User: How can a nanobody grip a site that mixes charged side chains with exposed backbone on helix, loop and strand? The target is arsenate reductase from a Saprospirales bacterium.

Target: MNKIFYLSTCDTCKRILKEVQPNESIDLQDIKKLHITAAELDAIHEMVGGSYEDLMNKRARIYKLEGLKEKCLTEDNIKGWILKEYSMLKRPLAIIDGEVFTGNSKVTVADLKAKLSK

Starting nanobody: EVQLQASGGGLVQAGGSLRLSCAASGRTDNLPVMAWFRQAPGKEREFVTAINYSSSKTSYTDSVKGRFTISRDNAKNTVYLEMNSLKPEDTAVYYCATREPIRGGPYDTERLYAYWGQGTQVTVSS

Co-folded model of the target and the binder:
């Protein structure tokens, strides 16, 4: 799987995609049009390890409205929120040659750019 | 910040057993993958084994499969490496390592590991 999950209405995602310059062999998937599946999310989580929370966008409006910071969410709850609400997926989320790059930090973007240049 | 301390190495005769420990401290509430690597004199560091904290899935390099077992104790933030049927070729400094949750990939890819212990020497005499 060589894919980048992104959100087309997110200026940060668009800037990052322009910066890292994925070629045509990389599948760019707009999560607003086609959200991540349970199978895809589970596969990515296995490659990362740890909690599904690492794949959650805690800046999403729903996260604040539902008070999720103050709740003791189970892994199933966290996974359920991400699958239910596309805005809850941390993005961009890239899977390139079996490696996962999560989020928009300067370090992660630099690493993704370097990976795509090879 | 995560600090790792590997211990349990020593001198053992071929066919013997050792148990290595890797104790994690600092930010330990969401460790994604813990791995063991080893470096023999004059050789590059190589992957030995890893365990995924979420799924408990394990991975082993072919040369240790069936002889080495990785496990963890969540209560102690400690990962163990049980080494049985030791061979002189297993002689090396053994390092434990973990990685940041923002990166994922093959367990055997050394550059994905951000935090490393100092290592513990294992010497297997013939």
């Amino acid at each position: 799987m060589n894919k980048i999950f992104y959100l087309s209405t997110c200026d940060t995602c668009k800037r990052i995609l322009k910066e890292v310059q994925p070629n045509e062999s990389i599948d760019l998937q707009d999560i607003k049009k086609l959200h991540i599946t349970a199978a895809e999310l589970d596969a990515i989580h296995e490659m990362v390890g740890g909690s599904y929370e690492d794949l959650m966008n805690k800046r999403a409006r729903i996260y604040k409205l539902e008070g999720l910071k103050e709740k003791c969410l189970t892994e199933d709850n966290i996974k359920g929120w991400i699958l239910k609400e596309y805005s809850m997926l941390k993005r961009p989320l890239a899977i390139i040659d079996g490696e996962v790059f999560t989020g928009n930090s300067k370090v992660t973007v630099a690493d993704l750019k370097a990976k795509l240049s090879k | 910040e995560v600090q790792l301390q590997a211990s349990g190495g020593g001198l053992v005769q071929a066919g013997g057993s050792l148990r290595l420990s890797c104790a994690a401290s600092g930010r330990t509430d969401n460790l994604p993958v813990m791995a063991w690597f080893r470096q023999a004199p004059g050789k590059e560091r190589e992957f030995v084994t890893a365990i995924n904290y979420s799924s408990s899935k394990t991975s082993y390099t072919d040369s240790v499969k069936g002889r080495f077992t990785i496990s963890r104790d969540n209560a102690k933030n400690t990962v163990y490496l049980e080494m049985n049927s030791l061979k002189p070729e297993d002689t090396a400094v053994y390092y434990c390592a973990t990685r940041e949750p923002i990166r994922g990939g093959p367990y055997d890819t050394e550059r994905l590991y951000a935090y490393w212990g100092q290592g513990t020497q294992v010497t297997v005499s013939s």

Reply: It has to complement the charges and come close enough for backbone hydrogen bonds. All structures and binding changes here come from computer prediction, with no lab measurement. Numbering is sequential along each chain, not by an antibody scheme.

Initially, the binder's CDR3 loop pairs with the backbone of target Met47, Val100 and Thr102, and its arginines reach target Glu99 and Asp111. CDR1 and CDR2 cover the target's stretch from His45 to Asp54.

User: What does Val33Phe do in CDR1?

Reply: Predicted binding stays about the same. Valine only grazes target Val48, whereas phenylalanine rests against Met47, Val48 and Gly49. Binder Arg99 loses its hydrogen bond to the target's Met47 backbone, possibly offsetting that packing. Valine stays.

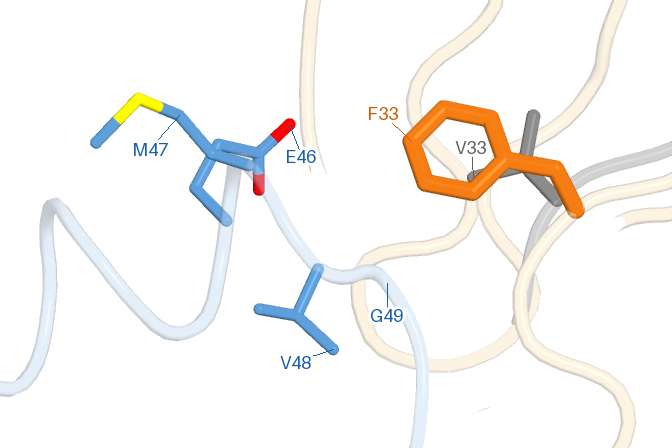
Val33Phe, with the old side chain gray, the new one orange, and target Glu46 to Gly49 blue. Dashes in these pictures mark polar contacts in a single prediction; only those that persist from model to model count as bonds in the text.

User: And Gly105Ser in CDR3?

Reply: It is predicted to bind far worse. Glycine bonds backbone to backbone with target Met47, while the variant has no reliable placement. There may be no room for a side chain.

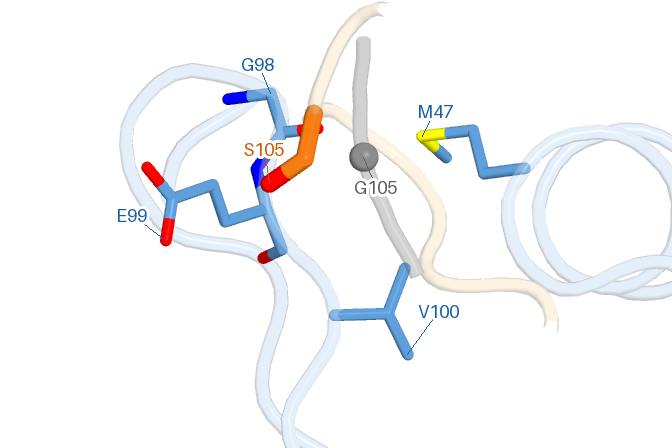
Gly105Ser laid onto the earlier pose, near target Met47 and Gly98 to Val100.

User: What about Pro32Met in CDR1?

Reply: Modelled binding is much worse. Proline sits against target Gly49, and with methionine the docking becomes uncertain. The rigid ring may help shape the loop.

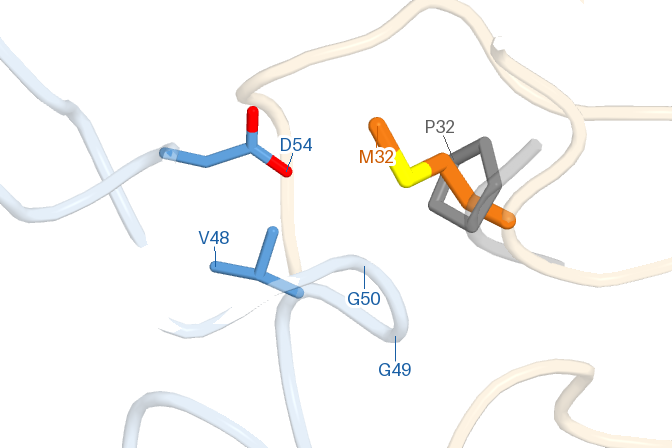
Pro32Met beside target Val48, Gly49, Gly50 and Asp54.

User: How does Arg99Val in CDR3 fare?

Reply: Far worse, the prediction says. Arginine donates a hydrogen bond to the target's Met47 backbone, which valine's side chain cannot do, and no dependable pose emerges. Val33Phe loses that bond harmlessly, so arginine probably contributes something more.

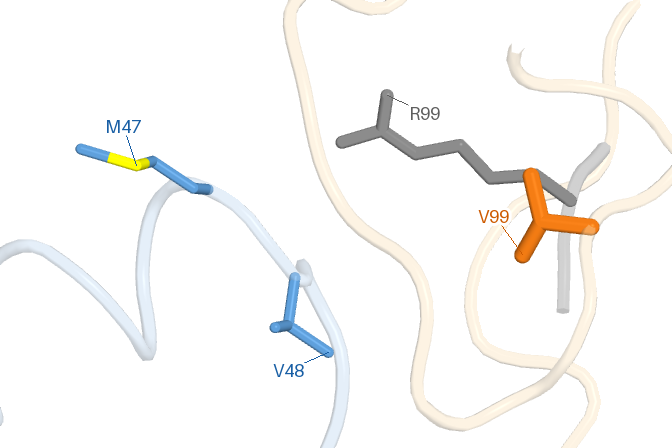
Arg99Val beside target Met47 and Val48.

User: What happens with Gly105Leu?

Reply: Predicted binding is far worse. Glycine's close approach to target Met47 gives way to an unsettled complex, plausibly because leucine crowds the target.

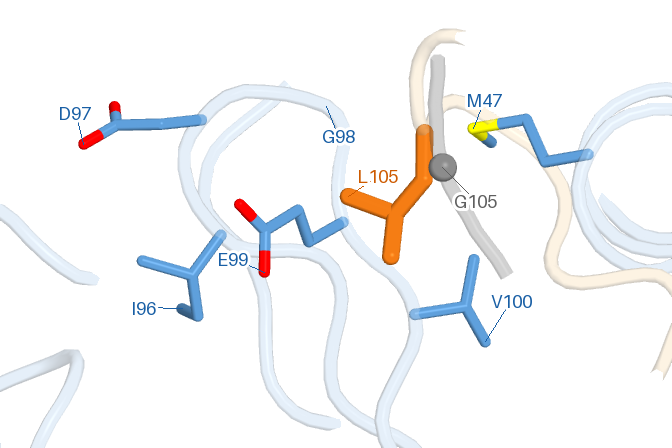
Gly105Leu laid onto the earlier pose, near target Met47 and Ile96 to Val100.

User: And Glu100Asp in CDR3?

Reply: This change is predicted to bind better, giving a new running best. Neither residue touches the target consistently, and binder Arg99 loses its bond to target Met47, so the contacts do not explain the gain.

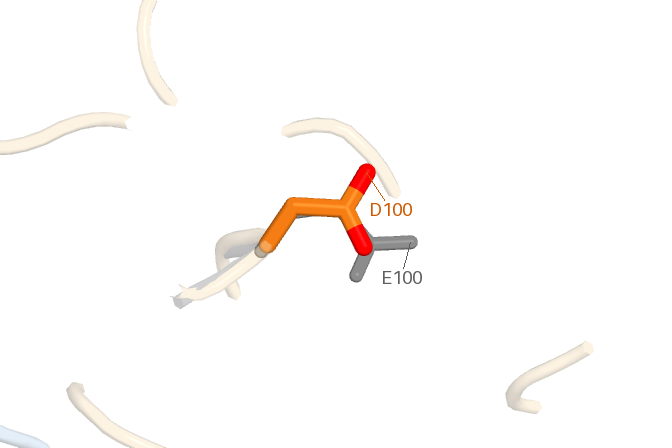
Glu100Asp, with no target residue close enough to draw.

User: With Asp100 carried forward, what does Val33Thr do?

Reply: The variant is expected to bind worse. Both side chains only brush target Val48 and Gly49. Binder Arg99 regains its bond to target Met47, but binder Ser54 loses a backbone bond to target Gly49. A hydroxyl may suit this spot less than the nonpolar valine or phenylalanine.

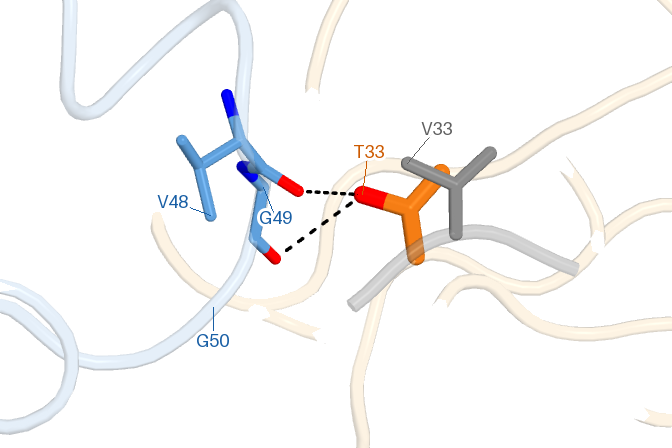
Val33Thr beside target Val48, Gly49 and Gly50.

User: How does Gly105Leu behave on this background?

Reply: Again it is predicted to bind far worse. Glycine bonds to target Met47, while the leucine variant cannot be placed with confidence. Asp100 apparently makes no extra room.

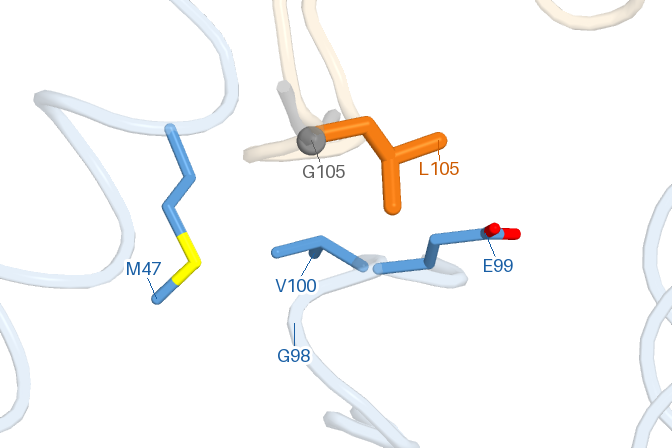
Gly105Leu laid onto the earlier pose, near target Met47 and Gly98 to Val100.

User: What about Lys57Asn in CDR2?

Reply: Computed binding hardly moves. Lysine skims target Glu46, and asparagine hydrogen-bonds to it, while binder Arg99 recovers its bond to target Met47. Such bonds may barely repay the water they displace. Lysine stays.

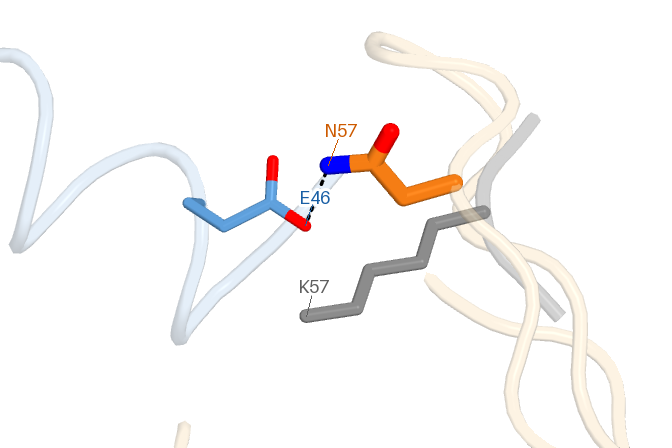
Lys57Asn beside target Glu46.

User: And Gly105Arg?

Reply: Binding is predicted to be much worse. No trustworthy pose replaces the one holding glycine against target Met47. Despite the target's nearby acids, arginine fares like serine and leucine, suggesting a limit of space or backbone shape.

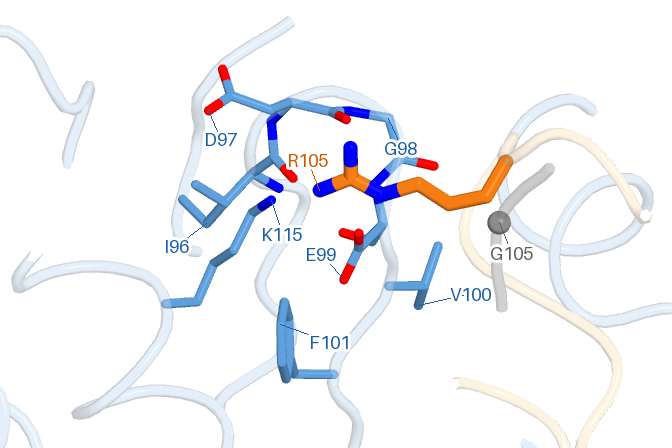
Gly105Arg laid onto the earlier pose, near target Ile96 to Phe101 and Lys115.

User: What does Leu112Gly do in CDR3?

Reply: It makes modelled binding far worse. Leucine only grazes target Glu99, and glycine has no lasting contact. Binder Ser55 loses its bond to target Glu46, while binder Arg99 regains target Met47. These shifts hardly explain so large a drop, so leucine may brace the loop.

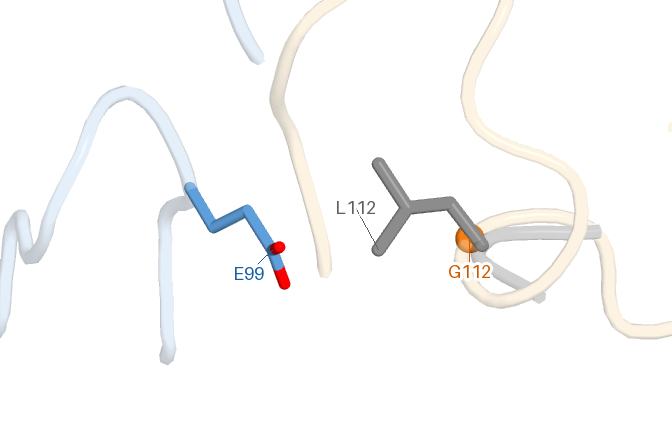
Leu112Gly beside target Glu99.

User: How about Ser56Thr in CDR2?

Reply: The design is predicted to bind better and becomes the running best. Neither residue holds the target, but the surrounding contacts rearrange. Binder Val33 and Tyr53 settle against target Gly49 and Ser51, respectively, and binder Arg99 bonds to target Met47 again. Binder Pro32 leaves target Gly49, and binder Asn52 and Ser54 lose bonds to the target's Glu46 backbone and His45. The added methyl may act by reseating the loops.

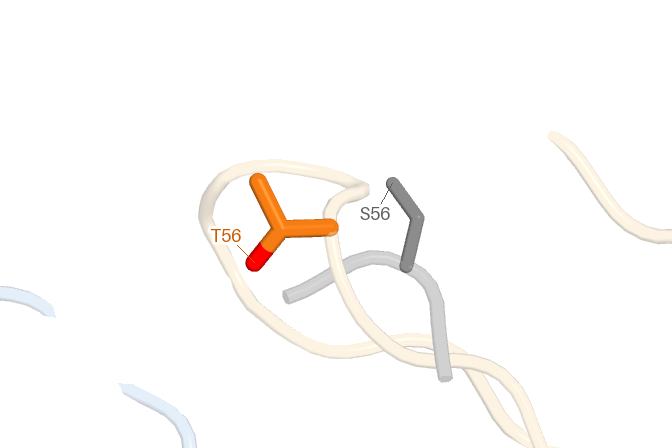
Ser56Thr, with no target residue close enough to draw.

User: With Thr56 kept too, what does Ile102Asn do in CDR3?

Reply: Predicted binding is better, so this change joins the running best. Isoleucine bonds to target Thr102 through its backbone alone. Asparagine keeps the backbone pairing and uses its amide to reach target Lys90 and Thr102, which probably suits this polar patch. Binder Tyr107 loses a bond to the target's Glu46 backbone.

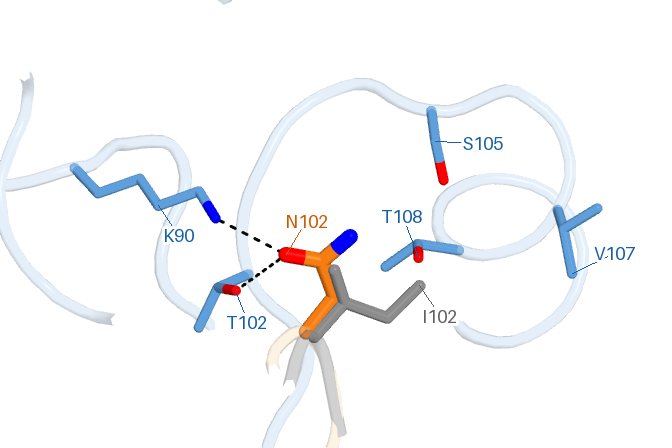
Ile102Asn among target Lys90, Thr102, Ser105, Val107 and Thr108.

User: And Asn102Arg?

Reply: This round is a tie in predicted binding. Arginine keeps the backbone pairing but trades the amide's bonds for one to target Ser105, and binder Tyr107 recovers its lost bond. Different polar side chains seem able to serve here. Asparagine stays.

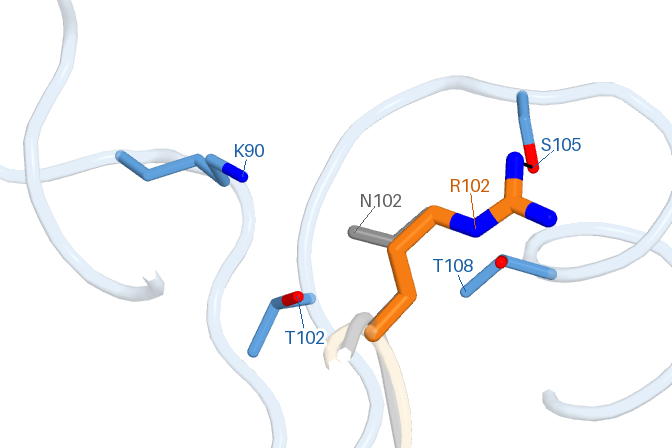
Asn102Arg among target Lys90, Thr102, Ser105 and Thr108.

User: What happens with Gly104Leu in CDR3?

Reply: It is predicted to bind worse. Glycine pairs with the backbone of target Val100. Leucine instead lies against target Val48, Asp54, Val100 and Thr102, with the binder docked differently. The new packing apparently does not make up for the original fit.

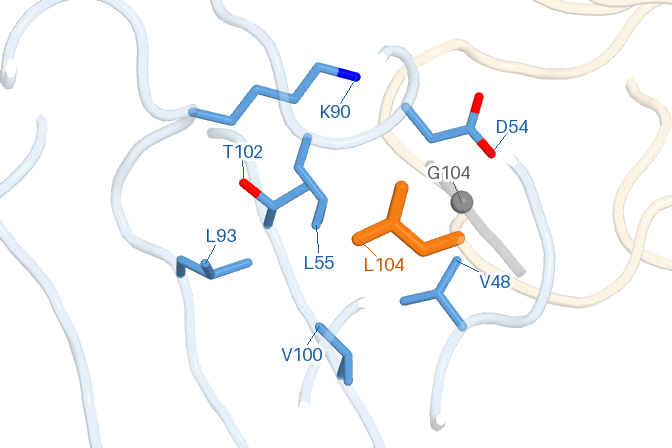
Gly104Leu with the old binder laid onto the new pose, near target Val48, Asp54, Val100 and Thr102.

User: What about Arg111His in CDR3?

Reply: Expected binding is much the same. Arginine forms a salt bridge with target Glu99 but lies near the target's positive Lys115. Histidine hydrogen-bonds to that glutamate, perhaps shedding attraction and repulsion together. Binder Arg99 loses a bond to the target's Val48 backbone. Arg111 stays.

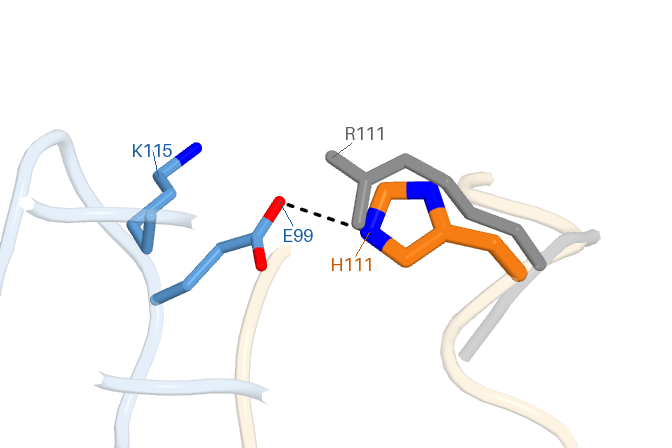
Arg111His beside target Glu99 and Lys115.

User: And Arg111Ala?

Reply: Predicted binding is again about level, and the change is not kept. Alanine makes no stable contact, and binder Arg99 again lets go of target Val48. The salt bridge seems worth little overall.

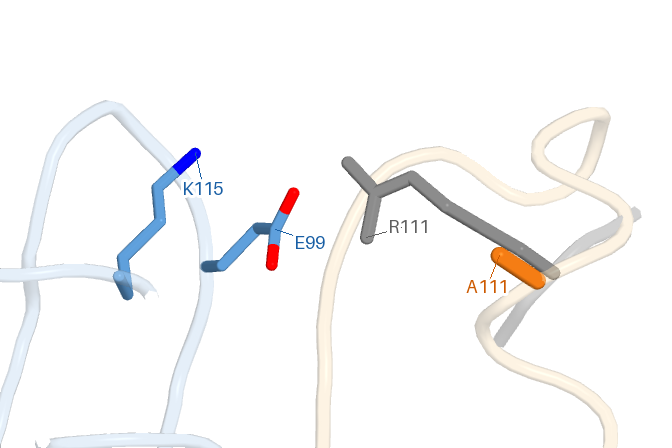
Arg111Ala beside target Glu99 and Lys115.

User: Which design is best overall?

Reply: Ser56Thr/Glu100Asp/Ile102Asn, which is predicted to bind far better than the start, with a confidently modelled interface.

Final nanobody: EVQLQASGGGLVQAGGSLRLSCAASGRTDNLPVMAWFRQAPGKEREFVTAINYSSTKTSYTDSVKGRFTISRDNAKNTVYLEMNSLKPEDTAVYYCATRDPNRGGPYDTERLYAYWGQGTQVTVSS

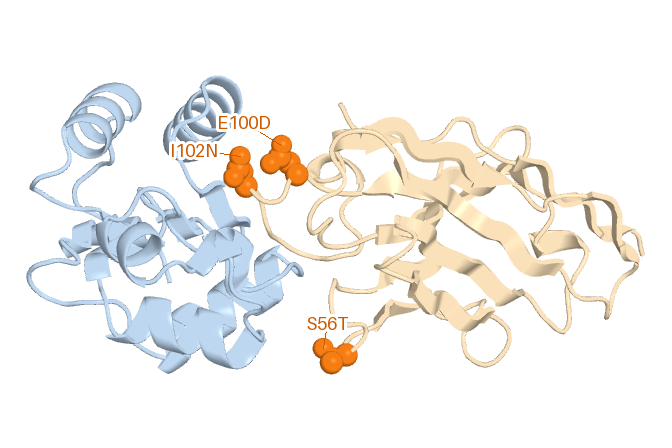
The final complex, with the target pale blue, the binder pale orange, and changed side chains as orange spheres.

User: What does this target want from a binder?

Reply: The predictions favor a close backbone fit, with binder positions 102, 104 and 105 paired to target Thr102, Val100 and Met47. That means a polar side chain at 102 and glycine at 104 and especially 105. Binder Arg103 bridges target Glu99 and Asp111 and rests on Phe101, though no round tests it. Binder Val33, Asn52 and Tyr53 hold the target's Gly49 loop, and position 33 does better when nonpolar.

The predictions also favor binder Thr56 and Asp100, which probably act indirectly, and keeping Pro32, Arg99 and Leu112, each tested against only one substitute. Binder positions 57 and 111 tolerate the changes tried. What to avoid is adding side chains at the CDR3 glycines, or stripping away a residue just because it hardly touches the target.